The target is a cupin type-2 domain-containing protein from a fungus of the order Xylariales, and the sequence used may be just one domain of it.

Target sequence: MDITIDENEPEDSVDRYAMDTYVSGEEQLFIPPHWHKNHAEYLTVLEGRMEVSLDGQKVIVEAGDPPVLVARRVVHSIKSFEGERLVFRERPDPAGLYKAL

The binder is an antibody Fv, starting from: VH: DVQLQESGPSLVKPSQTLSLTCSVTGDSDTKIFWSWIRKFPGNRLEYMGYVYILGHAVYNPSLKSRISITRDTSKNQYYLDLNSVTTEDTATYYCANFPAEYWGQGTLVTVSA VL: DIVLTQSPATLSVTPGNSVSLSCRASQSVGNLLHWYQQKSHESPRLLIKAASKLMSGIPSRFSGSGSGTDFTLSINSVETEDFGMYFCQQTLDPNMTFGGGTKLEIK

Folding the sequences together gives this model.
């Protein structure tokens, strides 16, 4: 997991903060259903594909597809596929380090 | 094989809302993302936004305050509303899937007093 | 915003010769860079997805390469039907910007 900050972007810019998650394919990623009260987030697949569930509706997102918006209070989950490498990027809106736990 | 066709007014006055319809025919069941793109005089392209499952839409941040993209799945139609237009919104407007494999013919919209 | 700079702005070529068109990004976009062709009086057409994936129905004389910030569209043995505008687009961030285009014209 890599966090990127572009200090040339305004503090409230969606382009300022990014977090990249790397899944080697030897493990399967599952982020269980949850939602965020105070921010939305954009999900972009950089390599491979993932299944995203938005309020129970599933979509397969792959590299080359547009960023998927998870709006505030939308229940979402993310799955990788067994044996498949995945790299995806998360960007909060408004900008911030909401995933820094 | 998917066919898209834009429809709507060719002339809009400043401060009004530009409203366009994209009608989709053919084998479109596997296409999830439906977008609007415009081409300004001088060959500059701008990605405006798209709609996908559950009516979720993603907009170009520069347009976010005045754009709406919606869908009617029963009619297989997608709509663009652009509020508070100025002459700088004069462009050829295209609808497309995403990645933009299939494009409509485009419709020129002129914003003029 | 991620700025895409295409060069040259205009490229004159005799049919049968090969050419390369450049797209440079102001920051890394990984491989999330796409190429479009727009001929006169036509809508744009997607040629290359994700830097190098040739779309179905596109002639094999087209190819894409590069990653990160530097990308190239190559056309082996240009045909008369290839003349027109070429645009790159990045889809890494929500403001999915296009390059300014390269005009490919007959020499």
């Amino acid at each position: 997991m890599d966090i990127t900050i572009d200090e040339n972007e305004p503090e409230d810019s969606v382009d300022r903060y990014a977090m990249d998650t790397y899944v080697s394919g030897e493990e399967q990623l599952f982020i269980p259903p949850h939602w965020h009260k105070n921010h939305a987030e954009y999900l972009t697949v950089l390599e491979g594909r993932m299944e995203v569930s938005l309020d129970g509706q599933k979509v397969i997102v792959e590299a080359g597809d547009p960023p998927v918006l998870v709006a505030r209070r939308v229940v979402h989950s993310i799955k990788s596929f067994e044996g498949e490498r995945l790299v995806f990027r998360e960007r909060p809106d408004p900008a911030g380090l909401y995933k820094a736990l | 094989d998917v066919q898209l066709q834009e429809s709507g007014p060719s002339l809009v006055k400043p401060s009004q809302t530009l409203s366009l319809t994209c009608s989709v025919t053919g084998d479109s069941d596997t296409k999830i993302f439906w977008s609007w793109i415009r081409k300004f005089p001088g060959n500059r392209l701008e990605y405006m936004g798209y709609v996908y499952i559950l009516g979720h839409a993603v907009y170009n941040p520069s347009l976010k305050s005045r754009i709406s993209i919606t869908r009617d799945t029963s009619k297989n139609q997608y709509y663009l509303d652009l509020n508070s237009v100025t002459t700088e919104d004069t462009a050829t407007y295209y609808c497309a899937n995403f990645p933009a494999e299939y494009w409509g013919q485009g419709t020129l919209v002129t914003v003029s007093a | 915003d991620i700025v895409l700079t295409q060069s040259p702005a205009t490229l004159s070529v005799t049919p049968g010769n090969s050419v390369s068109l450049s797209c440079r990004a102001s920051q890394s976009v990984g491989n999330l860079l796409h190429w479009y062709q727009q001929k006169s009086h036509e809508s744009p057409r997607l040629l290359i997805k994700a830097a190098s994936k040739l779309m179905s129905g596109i002639p094999s004389r087209f190819s894409g390469s590069g990653s990160g910030t530097d990308f190239t569209l190559s056309i082996n043995s240009v045909e008369t039907e290839d003349f027109g505008m070429y645009f790159c687009q990045q889809t890494l961030d929500p403001n999915m910007t296009f390059g300014g285009g390269t005009k490919l014209e007959i020499k």

The site combines strands with the loop from target Ala63 to Pro67, flanked by hydrophobic Val59, Val68 and Leu69 and charged Glu62 and Arg89. Numbering runs sequentially along each chain. All structures and binding outcomes here are predictions from modeled complexes, not measurements. Each design is compared with the template, the best design so far.

## Design 1

Heavy-chain Y50F + F98Y alters two rings touching target Pro66. Tyr50 also hydrogen-bonds to the backbone of target Pro67, and Phe98 meets target Asp65. What is the binding outcome?

Predicted binding is impaired, and the complex cannot be modeled reliably. Removing one hydroxyl or adding the other could be responsible.

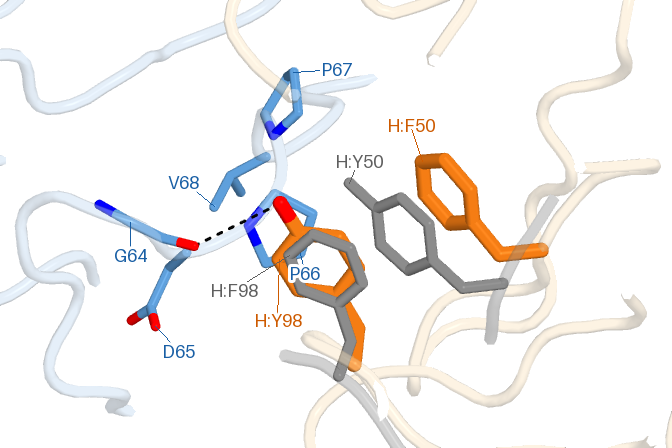
Heavy-chain Y50F + F98Y near target Asp65, Pro66 and Pro67, with old side chains gray, new ones orange and target residues blue. Throughout, dashed lines are the polar contacts of just the one model drawn; the discussion ignores those that don't recur across predictions.

## Design 2

Light-chain T91K replaces a threonine that grazes target Thr44, Gly64, Asp65 and Pro67. Does it raise, lower or preserve binding?

It lowers predicted binding, leaving no dependable pose. A long, charged side chain may not fit so near the loop.

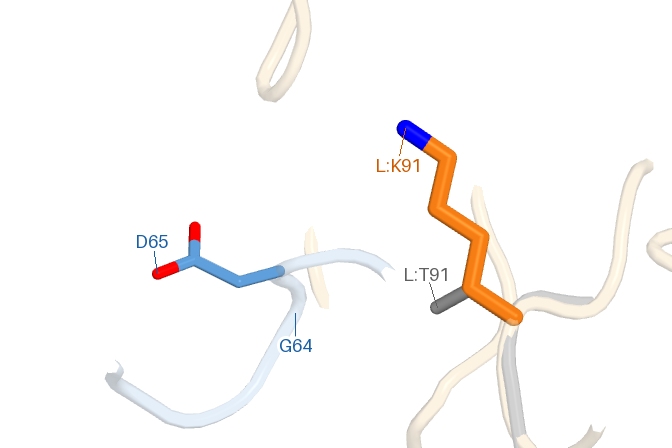
Light-chain T91K beside target Gly64 and Asp65.

## Design 3

Heavy-chain Y50R exchanges the tyrosine that contacts target Pro66 and Pro67. Which way, if any, does binding move?

Upward in the prediction, so this becomes the template. Arg50 only brushes target Tyr42, but heavy-chain Tyr52 moves its hydrogen bond from the backbone of target Leu69 to that of Pro67. Heavy-chain Ile32 gains target Val68, while Phe33 loses it and Asp65. The benefit may lie in this rearrangement.

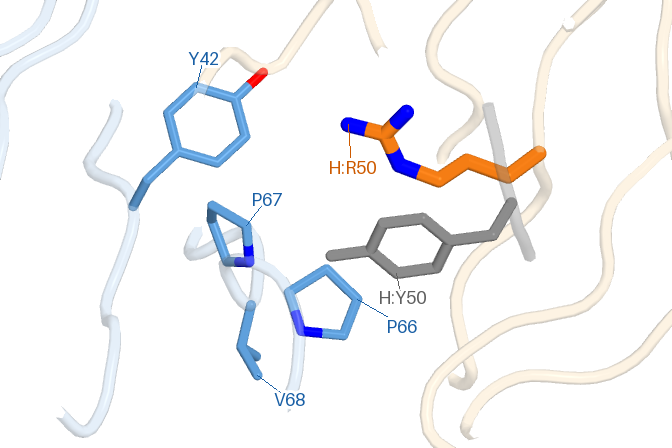
Heavy-chain Y50R near target Tyr42, Pro66 and Pro67.

## Design 4

Heavy-chain I53L reshapes a side chain resting against target Gln57. How does binding fare?

Predicted binding is about unchanged, and the template stays. Leu53 lightly touches target Gln57 and Val59, while light-chain Lys53 gains a salt bridge to target Glu62. The two hydrophobic isomers seem interchangeable here.

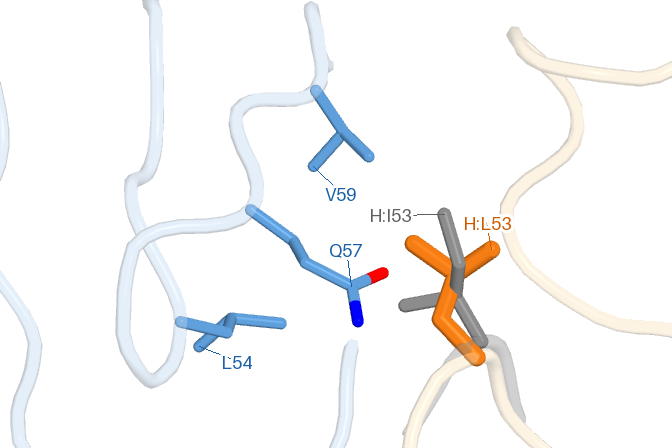
Heavy-chain I53L beside target Leu54, Gln57 and Val59.

## Design 5

Heavy-chain L54K replaces a leucine lying against target Leu54, Asp55 and Val74. Is binding raised, lowered or preserved?

Predicted binding is sharply lowered, with no reliable pose. Lost hydrophobic contact may outweigh any attraction to Asp55, at least when this mutation stands alone.

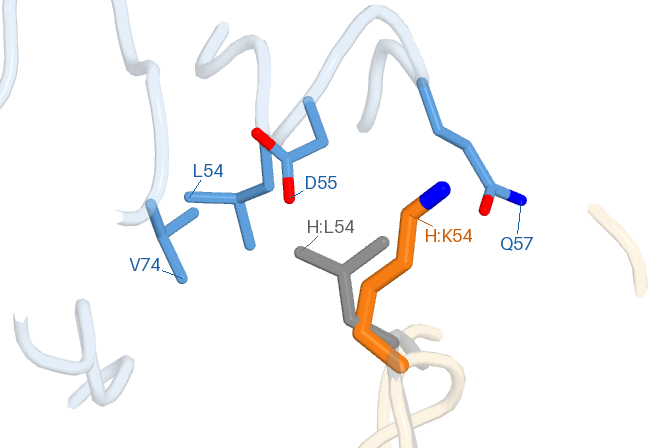
Heavy-chain L54K near target Leu54, Asp55 and Val74.

## Design 6

Heavy-chain K31I changes a lysine with no consistent target contact. In which direction, if any, does binding go?

Downward, according to the model. Ile31 makes no lasting contact either, so the contacts do not explain the decline.

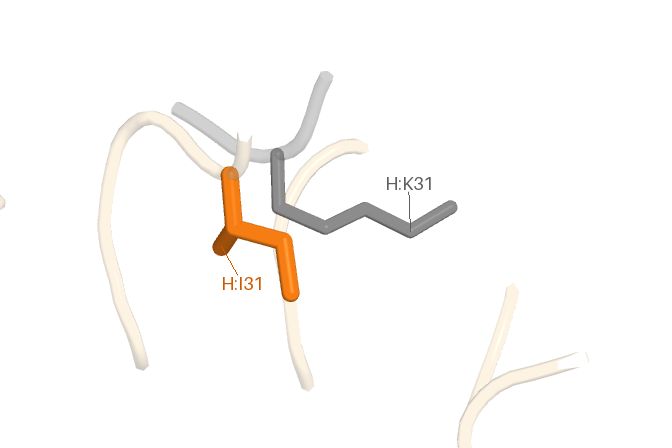
Heavy-chain K31I, with no target residue close enough to draw.

## Design 7

In heavy-chain D29S + I32V + L54K, Asp29 has no regular partner, Ile32 touches target Val68, and Leu54 meets target Leu54, Asp55 and Val74. What becomes of binding?

Predicted binding is about unchanged, and the template stands. Ser29 stays unengaged, Val32 meets target Val59, and Lys54 skims target Gln57. Heavy-chain Phe33 gains target Val59, Asp65 and Val68, which may offset the lysine. The cost of L54K appears to depend on its neighbors.

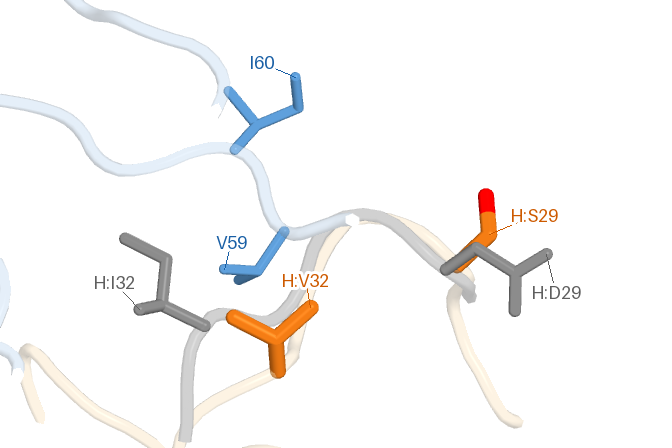
Heavy-chain D29S + I32V near target Val59 and Ile60, with the old binder laid onto the new pose.

## Design 8

Heavy-chain I53L + H56T joins light-chain D93T. Ile53 touches target Gln57, His56 touches target Ala71, and Asp93 has no stable contact. Does binding rise, fall or hold?

It is predicted to fall. Leu53 keeps Gln57, Thr56 meets target Leu69, and Thr93 meets target Asp15, but light-chain Leu92 loses its backbone hydrogen bond to target Arg91. Since I53L alone is neutral, suspicion falls on the threonines.

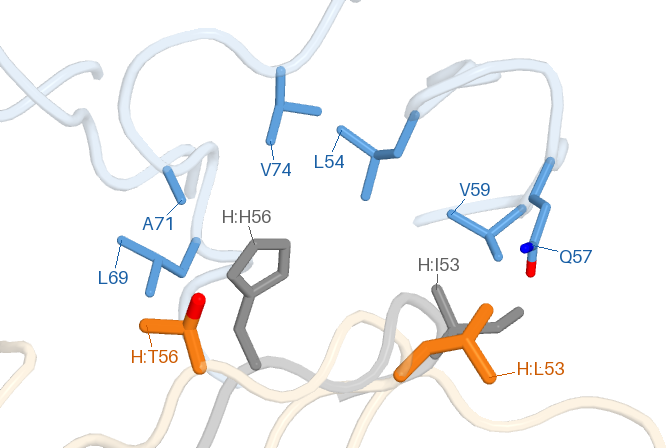
Heavy-chain I53L + H56T near target Gln57, Leu69 and Ala71.

## Design 9

Heavy-chain L54K + F98S replaces the leucine against target Leu54, Asp55 and Val74 and the ring against target Pro66. Which direction does binding take, if any?

Downward in the model. Lys54 and Ser98 make only glancing contacts, although heavy-chain Pro99 now reaches Pro66. L54K alone could account for the loss, so this says little about the serine.

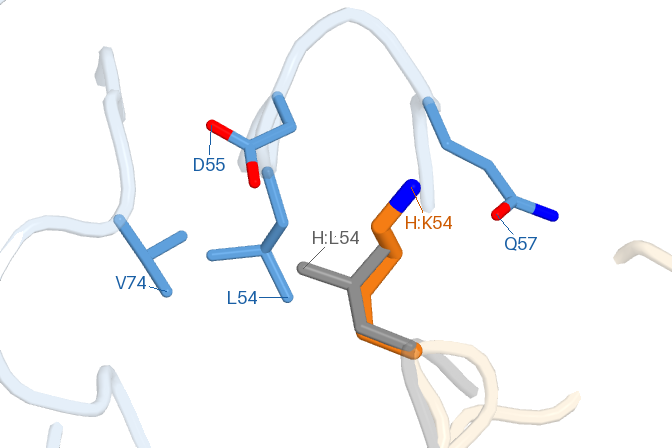
Heavy-chain L54K beside target Leu54, Asp55 and Gln57.

## Design 10

In heavy-chain I53F + L54I + V58K, Ile53 contacts target Gln57, Leu54 contacts target Leu54, Asp55 and Val74, and Val58 grazes target Tyr42 and Leu69. What is the effect on binding?

Predicted binding is about unchanged, so the template remains. Phe53 spreads over target Leu54, Gln57, Lys58 and Val59, Ile54 retains the hydrophobic partners, and Lys58 of the heavy chain skims Tyr42. Light-chain Leu92 loses its bond to target Arg91, perhaps canceling the broader coverage.

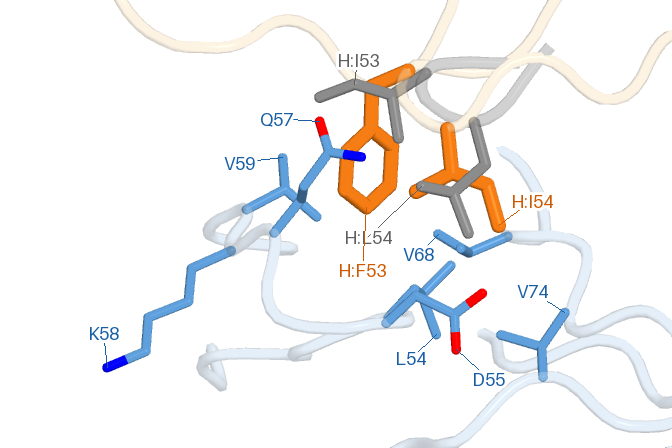
Heavy-chain I53F + L54I near target Leu54, Gln57, Val59 and Val74.

## Design 11

Heavy-chain Y52W comes with light-chain T91L. Tyr52 hydrogen-bonds to the backbone of target Pro67 and touches Val68 and Leu69, while Thr91 touches target Pro66. Do they raise, lower or preserve binding?

They lower predicted binding. Trp52 lies against target Leu54, Val59 and Val68 without the hydrogen bond, and Leu91 meets target Gly64. Both mutations trade a hydroxyl for bulk, and either may be unwelcome.

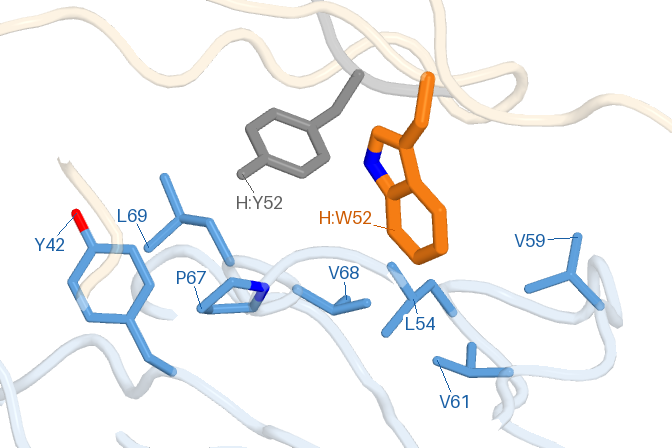
Heavy-chain Y52W among target Val59, Pro67, Val68 and Leu69.

## Design 12

In light-chain A50H + L92H + M96I, Ala50 brushes target Gly64, the Leu92 backbone bonds to target Arg91, and Met96 touches target Pro66. Where does binding head?

Steeply downward in the prediction, with no trustworthy pose. Crowding near Gly64, polarity at position 92 or branching beside Pro66 could each contribute.

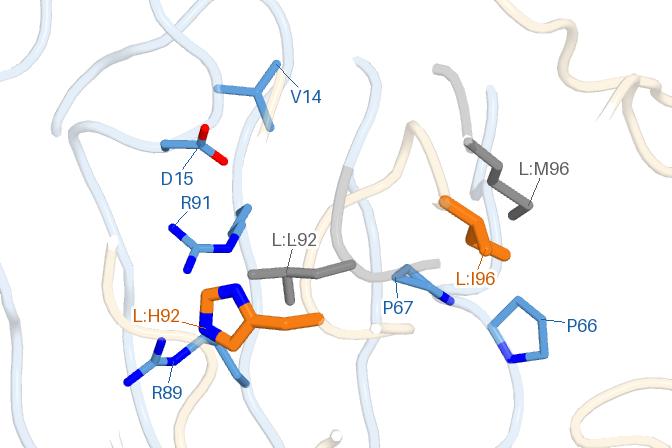
Light-chain L92H + M96I near target Pro66, Arg89 and Arg91.

## Design 13

Heavy-chain I53L accompanies light-chain G30F + L92F. Ile53 touches target Gln57, Gly30 has no consistent contact, and the Leu92 backbone bonds to target Arg91. How does binding turn out?

Predicted binding improves, making this the template. Phe30 reaches target Leu46 and Arg89, and Phe92 keeps the bond while resting against Arg91. Leu53 only grazes target Gln57 and Val59 and is neutral alone, so the rings probably supply the gain, though their shares are unknown. Aromatic faces suit both leucine and arginine's flat charged group.

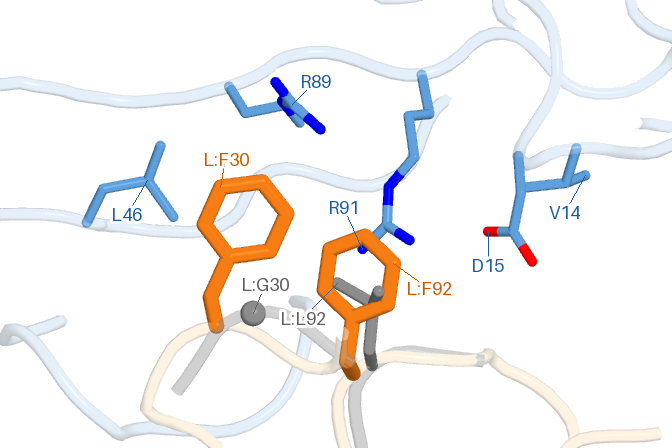
Light-chain G30F + L92F beside target Leu46, Arg89 and Arg91.

## Design 14

Heavy-chain T30N + R50Y is paired with light-chain D93E. Thr30 has no regular contact, Arg50 skims target Tyr42, and Asp93 sits near the like-charged target Asp15. Is binding raised, lowered or preserved?

Predicted binding is lowered. Tyr50 recovers target Pro66 and the Pro67 backbone bond, which heavy-chain Tyr52 gives up. Asn30 stays unengaged, and Glu93 grazes Pro67. These contacts single out no cause.

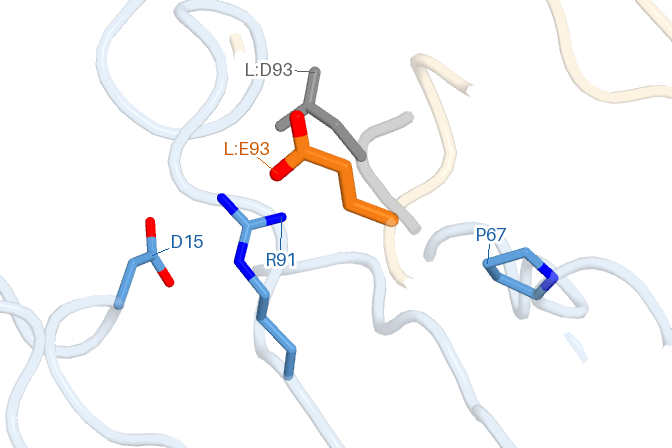
Light-chain D93E near target Asp15, Pro67 and Arg91.

## Design 15

Heavy-chain R50Y + F98S replaces the arginine brushing target Tyr42 and the ring against target Pro66. Which way, if any, does binding shift?

Upward in the model, and this becomes the template. Tyr50 again touches Pro66 and bonds to the Pro67 backbone, Ser98 keeps Pro66, and heavy-chain Phe33 gains target Val61 and Asp65. The smaller serine may give Tyr50 room to settle. Each mutation also appears in a poorer design, so context seems to matter.

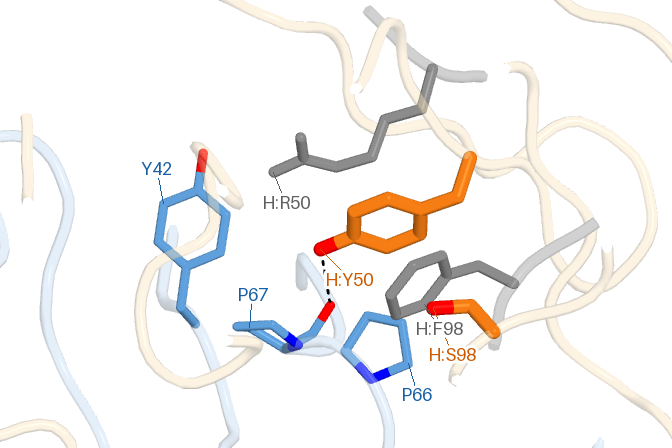
Heavy-chain R50Y + F98S around target Tyr42, Pro66 and Pro67.

## Design 16

Heavy-chain S98M + P99N joins light-chain M96Q. Ser98 and Met96 touch target Pro66, and Pro99 touches target Gly64. What happens to binding?

Predicted binding is severely impaired. Met98 and Gln96 still reach Pro66 and Asn99 skims target Asp65, but heavy-chain Phe33 loses target Val61, Asp65 and Pro66. Added bulk or lost proline rigidity may dislodge that ring, and a new salt bridge from light-chain Lys49 to Asp65 does not compensate.

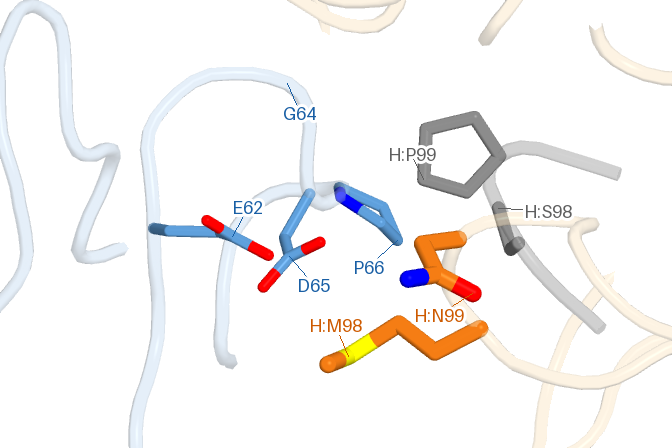
Heavy-chain S98M + P99N beside target Gly64, Asp65 and Pro66.

## Design 17

In light-chain D93E + P94I + M96I, Asp93 lies near target Asp15, Pro94 touches target Tyr42 and Pro67, and Met96 touches target Pro66. Does binding rise, fall or hold?

It falls in the prediction. Both isoleucines keep the old partners, and Ile94 adds target Arg91 and a backbone bond to Asp15. However, Glu93 approaches both target Glu9 and Asp15, and light-chain Gln27 loses its bond to Glu9. Charge repulsion or altered loop shape may be the cost.

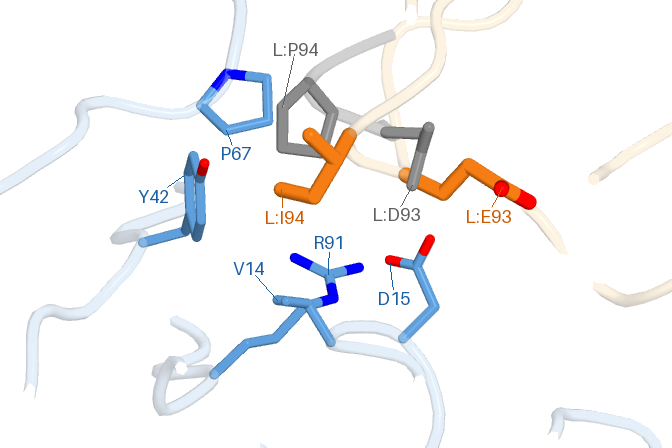
Light-chain D93E + P94I near target Asp15, Tyr42 and Pro67.

## Design 18

Heavy-chain H56I comes with light-chain K53T + P94I. His56 touches target Leu54, Lys53 has no lasting contact, and Pro94 meets target Tyr42 and Pro67. In which direction, if any, does binding change?

Downward, as modeled. Ile56 moves to target Leu69, Thr53 stays unengaged, and Ile94 adds target Val14. Heavy-chain Phe33 loses target Val61, and light-chain Gln27 and Phe92 lose contacts with target Glu9 and Arg91, respectively. The overlap with design 17 suggests, without proving, that Pro94 helps shape its loop.

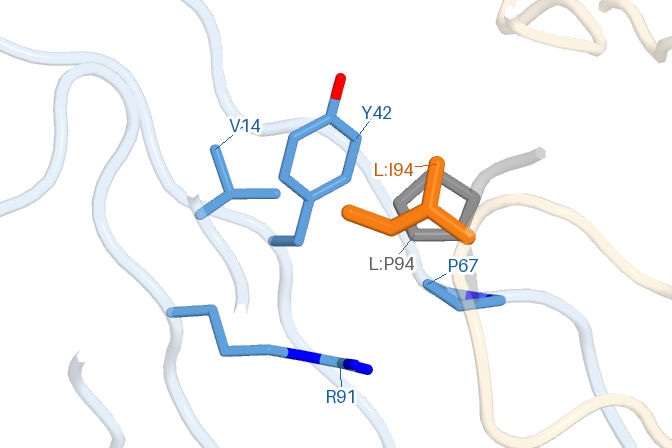
Light-chain P94I near target Val14, Tyr42 and Pro67.

## What the target wants

The best design overall is design 15, carrying heavy-chain I53L + F98S and light-chain G30F + L92F, with heavy-chain position 50 back to tyrosine. Its predicted binding is far better than the start's, though the modeled interface is only moderately certain.

Final sequence: VH: DVQLQESGPSLVKPSQTLSLTCSVTGDSDTKIFWSWIRKFPGNRLEYMGYVYLLGHAVYNPSLKSRISITRDTSKNQYYLDLNSVTTEDTATYYCANSPAEYWGQGTLVTVSA VL: DIVLTQSPATLSVTPGNSVSLSCRASQSVFNLLHWYQQKSHESPRLLIKAASKLMSGIPSRFSGSGSGTDFTLSINSVETEDFGMYFCQQTFDPNMTFGGGTKLEIK

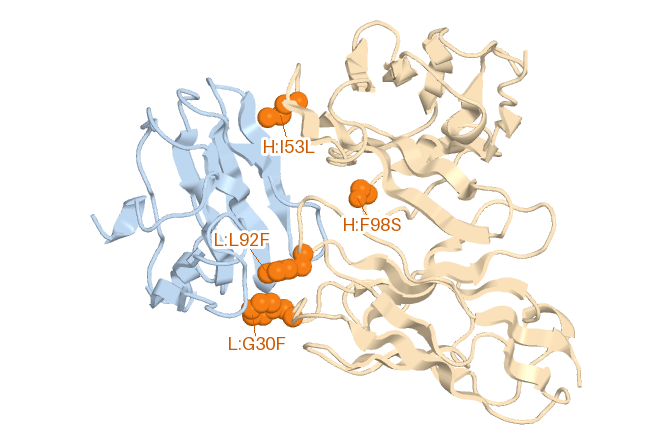
The whole final complex, target pale blue and binder pale orange, with side chains that differ from the start as orange spheres.

The predictions favor a close fit around target Pro66, made by heavy-chain Phe33, Tyr50 and a small Ser98, with light-chain Met96. Heavy-chain Tyr50 and Tyr52 and light-chain Thr91 offer hydroxyls suited to the exposed target backbone at Pro67, Leu69 and Gly64. Arginine at heavy-chain 50 is a favorable alternative when Phe98 is present.

On one flank, the models favor aromatic rings at light-chain 30 and 92 over target Leu46, Arg89 and Arg91. On the other, they accept several hydrophobic side chains at heavy-chain 53 and 54, near target Leu54, Gln57 and Val59. Light-chain Lys49 supplies a positive charge for target Glu62.

The predictions discourage lysine at light-chain 91, isoleucine at heavy-chain 31 and, in most settings tried, lysine at heavy-chain 54. Less firmly, since the evidence comes from combined mutations, they advise against glutamate at light-chain 93 and against replacing heavy-chain Tyr52, His56 or Pro99, or light-chain Pro94 or Met96.